# Sequence edits in a minibinder against archaeal Alba

The target is the archaeal DNA/RNA-binding protein Alba.

Target sequence: MSAEKAPAESMVFIGKKPVMNYVVACLTSFNSGAKKVVIKARGRAISRAVDTAELLRRSFARDIEIEKIEIGTEEITRSEEQQKSNVSTIEITLVKK

Starting binder sequence: SRREQIRALRLFLRYVRRQEANAKSPAGIRQWRRTRRLFRQFLRQFARAEGLTEEEALRLAEQ

Predicted complex (target, then binder):
């Protein structure tokens, strides 16, 4: 759909850093004008994604709500072993009221 | 609850101090300053909500 000049949606990919790193990334996005932030994670990072969303919502930003949570599966292939495996995924969409 | 917010204050302060200790490059220093500003905003909001000075709120986070 047509985009405005200001960023409306931002993405935060959860890796191995501490939860606060991702909480601060979300806060930075919202303070810069984003209306929506999507937290994305897969595999072992999923727990950290949920921790990030809940810590942010409960403790740091009372005007943020979880709009939706989408789960899924992604097939990955490790090139060295040529083996396929499935990894769980999550996308948590946060909106500023 | 107040307990959860004090816990959050402690986590946030620890994070800011880790960034300060590790800030050596210009990018790291910019990130530390940005994070420190966000912490100060959160600290001020907490202090106001609890009827505390910012110094009193900071002392709670340091425990």
């Amino acid at each position: 759909m047509s985009a405005e000049k200001a960023p409306a949606e931002s993405m935060v990919f959860i890796g191995k850093k501490p939860v606060m790193n991702y909480v601060v990334a979300c806060l930075t996005s919202f303070n810069s004008g984003a209306k929506k932030v999507v937290i994305k994670a897969r595999g072992r990072a999923i727990s950290r994604a949920v921790d990030t969303a809940e810590l942010l919502r409960r403790s740091f930003a009372r005007d943020i709500e979880i709009e939706k949570i989408e789960i899924g599966t992604e097939e990955i292939t490790r090139s060295e072993e040529q083996q396929k495996s499935n990894v769980s995924t999550i996308e948590i969409t946060l909106v500023k009221k | 609850s107040r307990r959860e917010q004090i816990r959050a204050l402690r986590l946030f302060l620890r994070y800011v101090r880790r960034q300060e200790a590790n800030a050596k490059s210009p990018a790291g220093i910019r990130q530390w300053r940005r994070t420190r500003r966000l912490f100060r905003q959160f600290l001020r909001q907490f202090a106001r909500a609890e009827g505390l000075t910012e110094e009193e709120a900071l002392r709670l986070a340091e425990q």

All structures and binding outcomes here are computational predictions, not measurements.

## Helix 1 opposite target R58, M20 and V24

The first mutant carries E4A in binder helix 1, where E4 forms a salt bridge with target R58. It scores below the starting design, which remains the current lead. No reliable binding pose is predicted. Alanine cannot pair with arginine, so the lost charge pair probably helps to position this end of the helix.

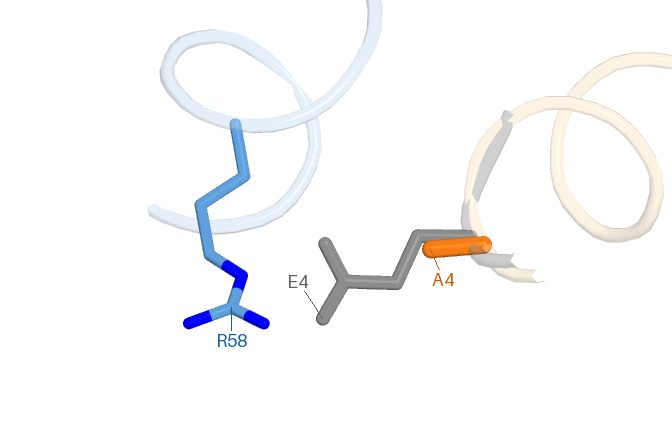
E4A superimposed on the earlier pose beside target R58, with the old side chain in gray, the new one in orange and the target residue in blue. The close-ups each come from a single predicted structure, whose polar contacts are dashed; the description keeps to bonds found in a majority of the models.

Y15F edits a helix 1 tyrosine that rests against target M20, N21 and V24. The mutant scores above the current lead and replaces it. F15 keeps all three contacts, which suggests that this largely nonpolar patch suits the ring better without a hydroxyl, a group that is costly to shield from water.

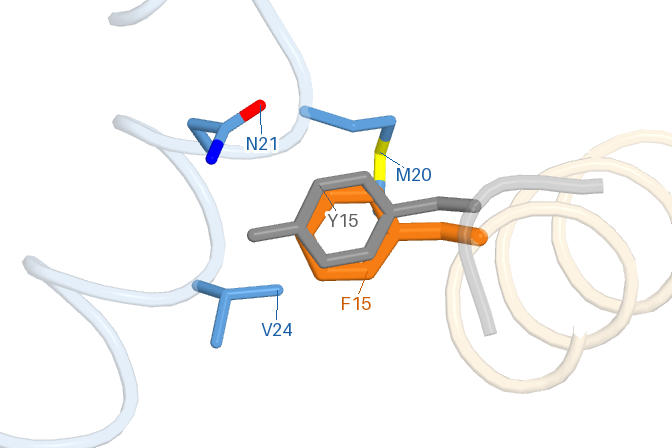
Y15F with target M20, N21 and V24.

Binder L11, one turn earlier, has no persistent contact with the target. L11M scores above the current lead and is carried forward with F15. The methionine reaches target M20, perhaps because its flexible, unbranched chain extends where leucine cannot.

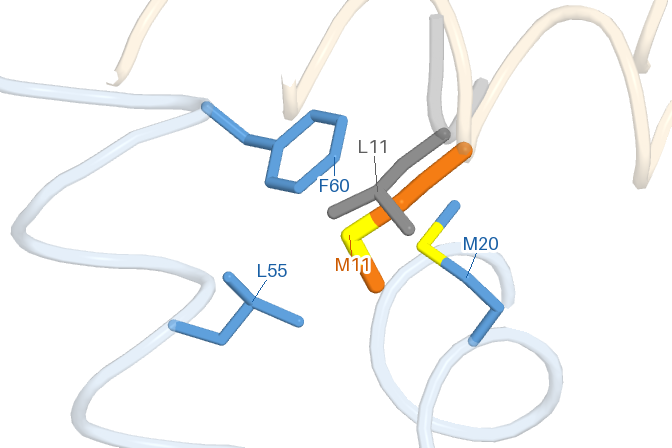
L11M with target M20, L55 and F60.

## The nonpolar face and its surroundings

W32Y replaces a helix 2 tryptophan that does not consistently touch Alba. The result scores far below the current lead, and W32 stays. The mutant cannot be placed on the target with confidence. Interface contacts do not explain this, although the larger ring may support the binder's own fold.

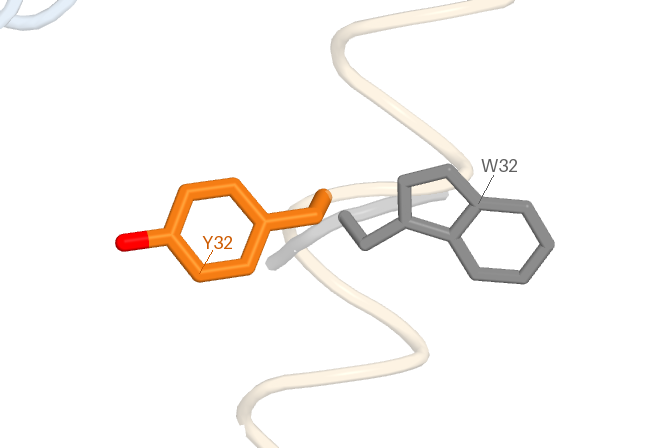
W32Y superimposed on the earlier pose, with no target residue near enough to draw.

The next mutant combines Q5M, M11I, F15N and Q41Y. In the current lead, binder Q5 has no stable target partner, M11 touches target M20, F15 covers target M20, N21 and V24, and Q41 grazes target N31. The combination scores far below the current lead and is discarded. Its pose is uncertain. Replacing the F15 ring with a small polar amide is a plausible cause, but the four edits cannot be separated.

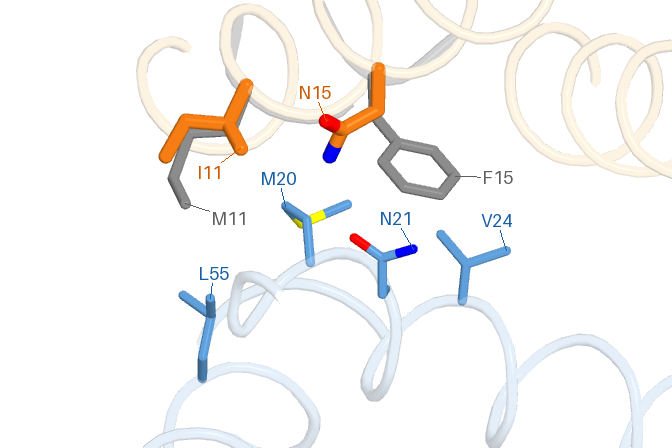
F15N and M11I superimposed on the earlier pose, with target M20, N21, V24 and L55.

F15Y returns a hydroxyl to the ring that lies against target M20, N21 and V24, this time with binder M11 present. This mutant scores far below the current lead, so F15 is retained. Tyrosine meets the same three residues. Phenylalanine is thus favored in two backgrounds, consistent with a penalty for the hydroxyl at this patch.

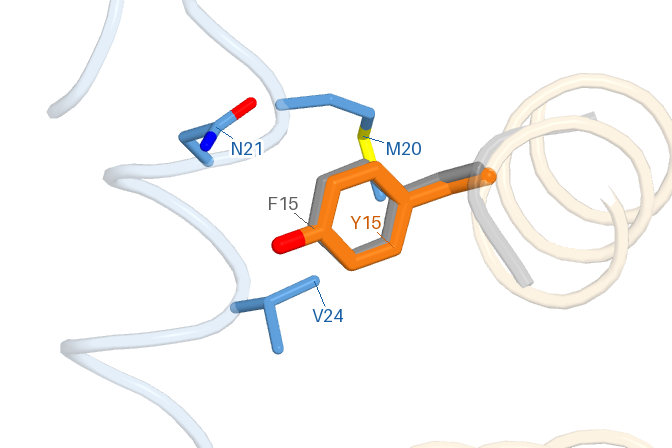
F15Y with target M20, N21 and V24.

R3E reverses the charge of a helix 1 residue with no lasting target contact. It scores about level with the current lead and is not adopted. E3 also finds no partner, so charge here probably matters little.

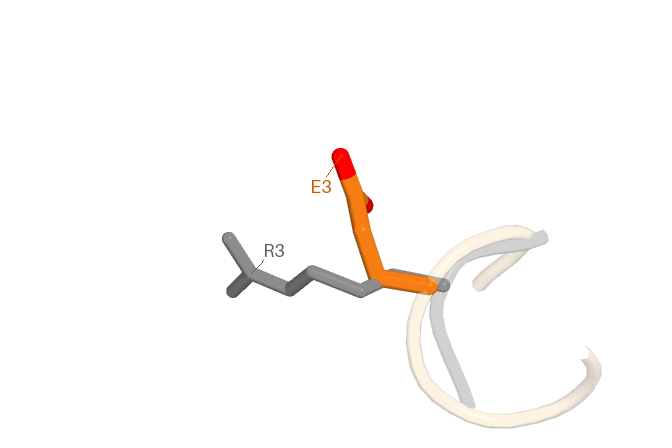
R3E, with no target residue near enough to draw.

A8F, M11V, L38N and F42L arrive together. Beforehand, binder A8 contacts target S59 and F60, M11 contacts target M20, L38 contacts target L27 and N31, and F42 contacts target F60. Scoring far below the current lead, the mutant is dropped. No dependable pose emerges. Added bulk at position 8 could crowd the target while the other edits remove nonpolar surface, but none can be blamed individually.

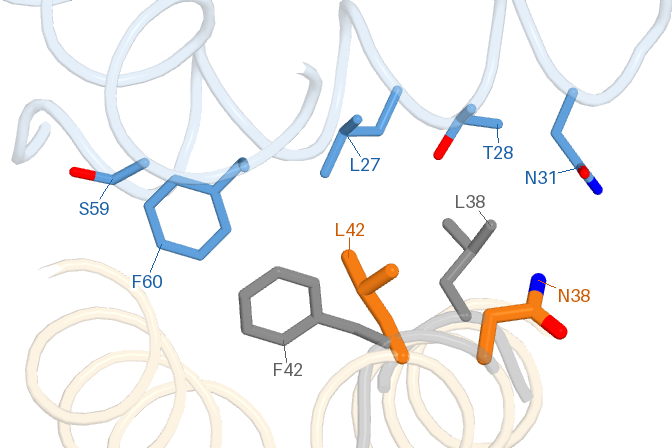
L38N and F42L superimposed on the earlier pose, with target L27, T28, N31, S59 and F60.

## Helix 3 and the interface margins

A61V enlarges a helix 3 residue that makes no regular contact with Alba. The mutant scores above the current lead and takes its place. V61 does not engage the target either, but contacts change elsewhere. Binder Q5 now lies against target S59 and hydrogen-bonds to its backbone, and binder F42 gains target L27. Meanwhile, binder F12 loses target L27 and binder L38 loses target N31. Valine may act indirectly by adjusting how the binder's helices sit together.

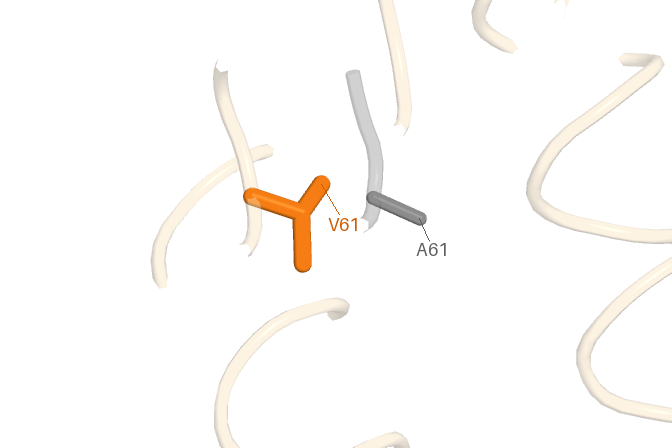
A61V, with no target residue near enough to draw.

In helix 1, R18P replaces an arginine that lacks a stable target partner. It scores far below the current lead and is rejected. The proline gains no lasting contact. It has no backbone amide hydrogen and restricts backbone geometry, so it likely distorts the helix that carries F15.

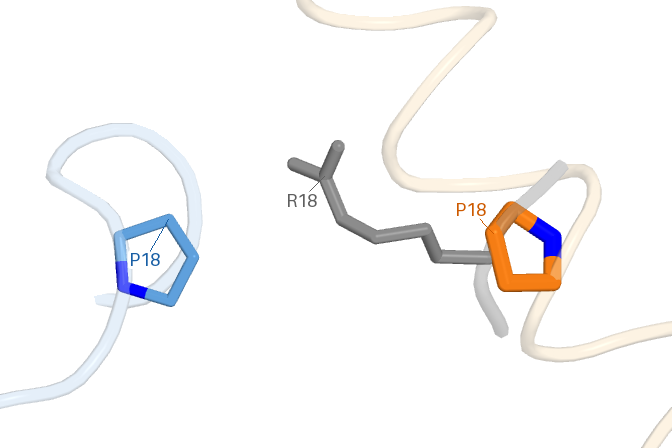
Binder edit R18P beside the target's own P18.

The neighboring binder residue, Q19, also has no sustained contact with Alba. Q19E scores far below the current lead, leaving glutamine in place. E19 forms no steady contact either, so the contacts offer no explanation. As the two side chains are similar in shape, the added negative charge may be responsible.

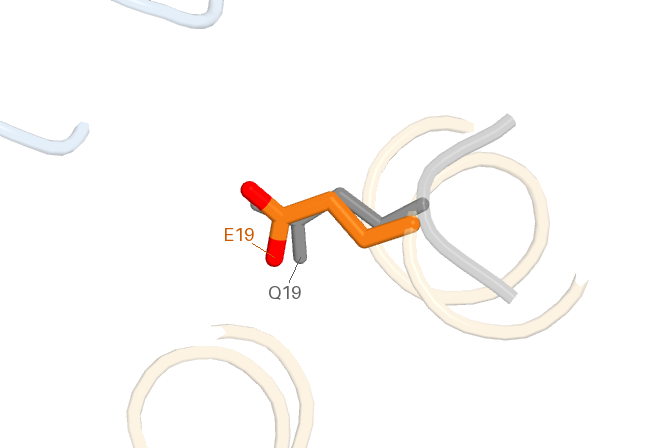
Q19E, with no target residue near enough to draw.

L9M alters a helix 1 leucine that only brushes target F60. The mutant scores far below the current lead and is set aside. M9 touches target F60 just as lightly, but the pose shifts. Binder Q5 loses its hydrogen bond to target S59, and binder L38 loses target L27. Leucine may help hold the binder in a shape that supports these contacts.

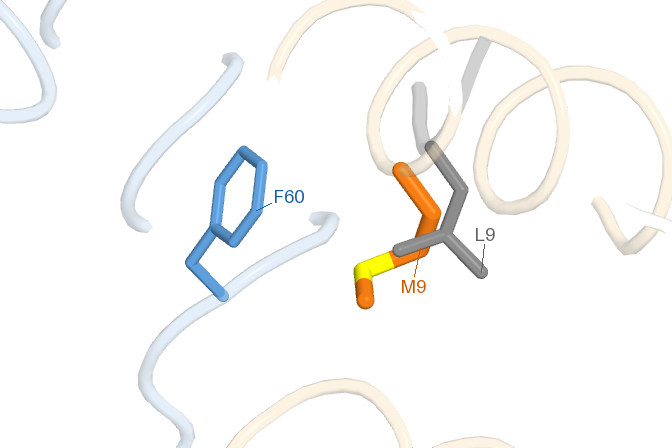
L9M with target F60.

Another mutant joins R14E and R18D in helix 1 with Q31S and Q45K in helix 2. None of the original residues holds a steady contact with Alba. It scores above the current lead, and all four edits are carried forward. The new residues make no persistent contacts either. A more negative net charge or altered interactions within the binder could contribute, but no edit is isolated. The acceptance of aspartate at position 18 fits the idea that the earlier loss there reflects proline more than the removal of arginine.

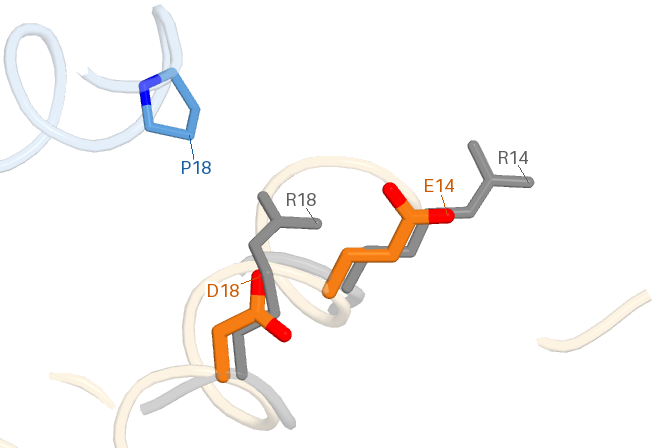
Binder edits R18D and R14E with target P18.

## Contacts with target L27, V24 and F60

L38V shortens a helix 2 side chain that sits against target L27. This mutant scores far below the current lead, which keeps L38. Valine still contacts target L27, but the binder moves. Its E4 loses the salt bridge to target R58, and its Q5 loses both packing and hydrogen bonding with target S59. Leucine's reach may set a spacing that lets both helices engage at once.

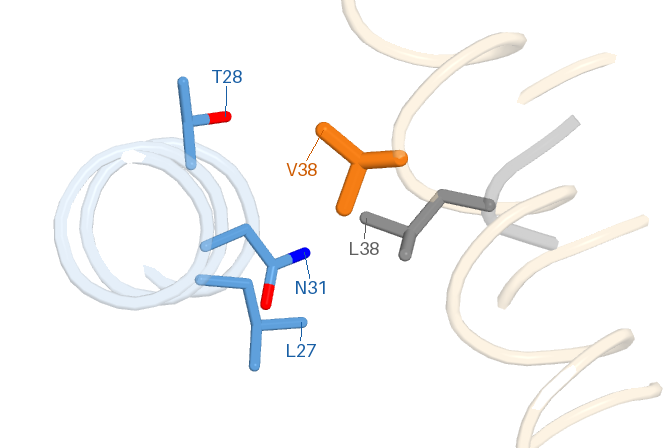
L38V with target L27, T28 and N31.

One turn away, binder T35 touches target V24. With T35R, the design scores far below the current lead, and the edit is not kept. The prediction settles on no trustworthy pose. A long, charged arginine probably fits poorly where a compact threonine meets a nonpolar side chain.

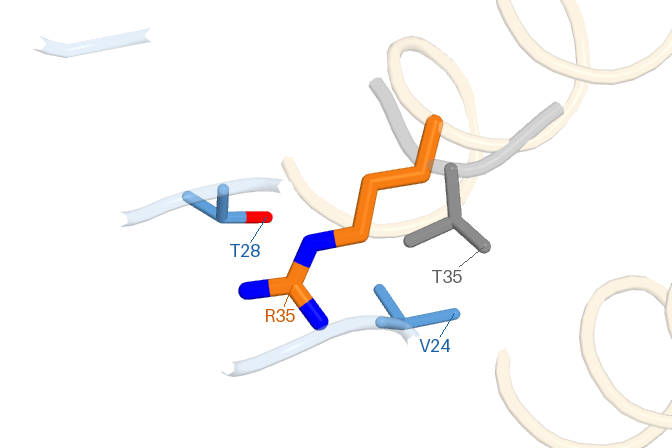
T35R superimposed on the earlier pose, with target V24 and T28.

L9M is also tested in the background containing binder E14, D18, S31 and K45, where L9 still makes only glancing contact with target F60. The mutant scores below the current lead, so leucine remains. M9 likewise skims target F60, while binder M11 gains a contact with target M20 that the current lead lacks. These contacts do not explain the decline, but both L9M results are compatible with a structural role for leucine.

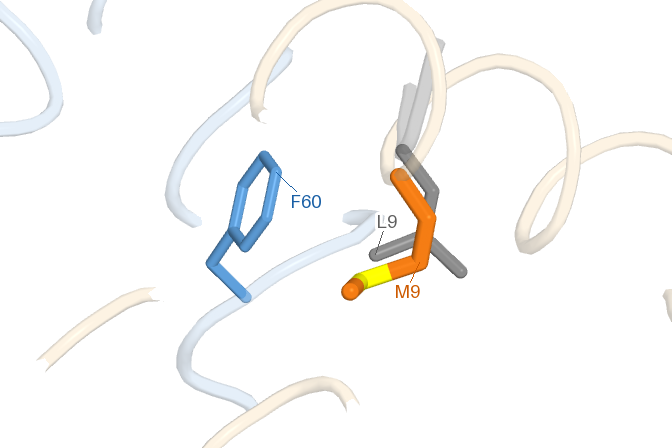
L9M beside target F60.

## The interface as a whole

The best design overall carries L11M, R14E, Y15F, R18D, Q31S, Q45K and A61V. It scores far above the starting design, and its interface is predicted with confidence.

Final binder sequence: SRREQIRALRMFLEFVRDQEANAKSPAGIRSWRRTRRLFRQFLRKFARAEGLTEEEALRLVEQ

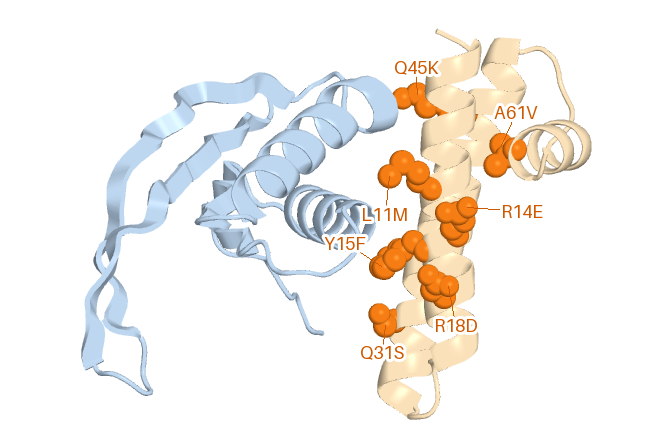
The whole final complex, with the target in pale blue, the binder in pale orange and side chains that differ from the start as orange spheres.

The predictions favor a binder that covers Alba's nonpolar helical surface with two helices. On helix 1, binder F12 spans target M20, V24 and F60, while binder F15 meets target M20, N21 and V24 and is preferred to tyrosine. Methionine is preferred to leucine at binder position 11, where it contacts target L55 in the final model, and the small binder A8 fits against target F60. On helix 2, the favored design places a compact T35 against target V24, L38 against target L27, and an aromatic F42 against target L27 and F60. Polar contacts complete the site, with an acidic binder E4 pairing with target R58 and binder Q5 hydrogen-bonding to the backbone of target S59. The roles of binder Q5, A8, F12 and F42 rest on modelled contacts, since none is edited alone.

Away from direct packing, the predictions favor binder V61 and the retention of L9, Q19 and W32. They disfavor removing the charge at binder position 4, adding polarity at 15, placing proline at 18, introducing a long, charged side chain at 35, or shortening the leucine at 38.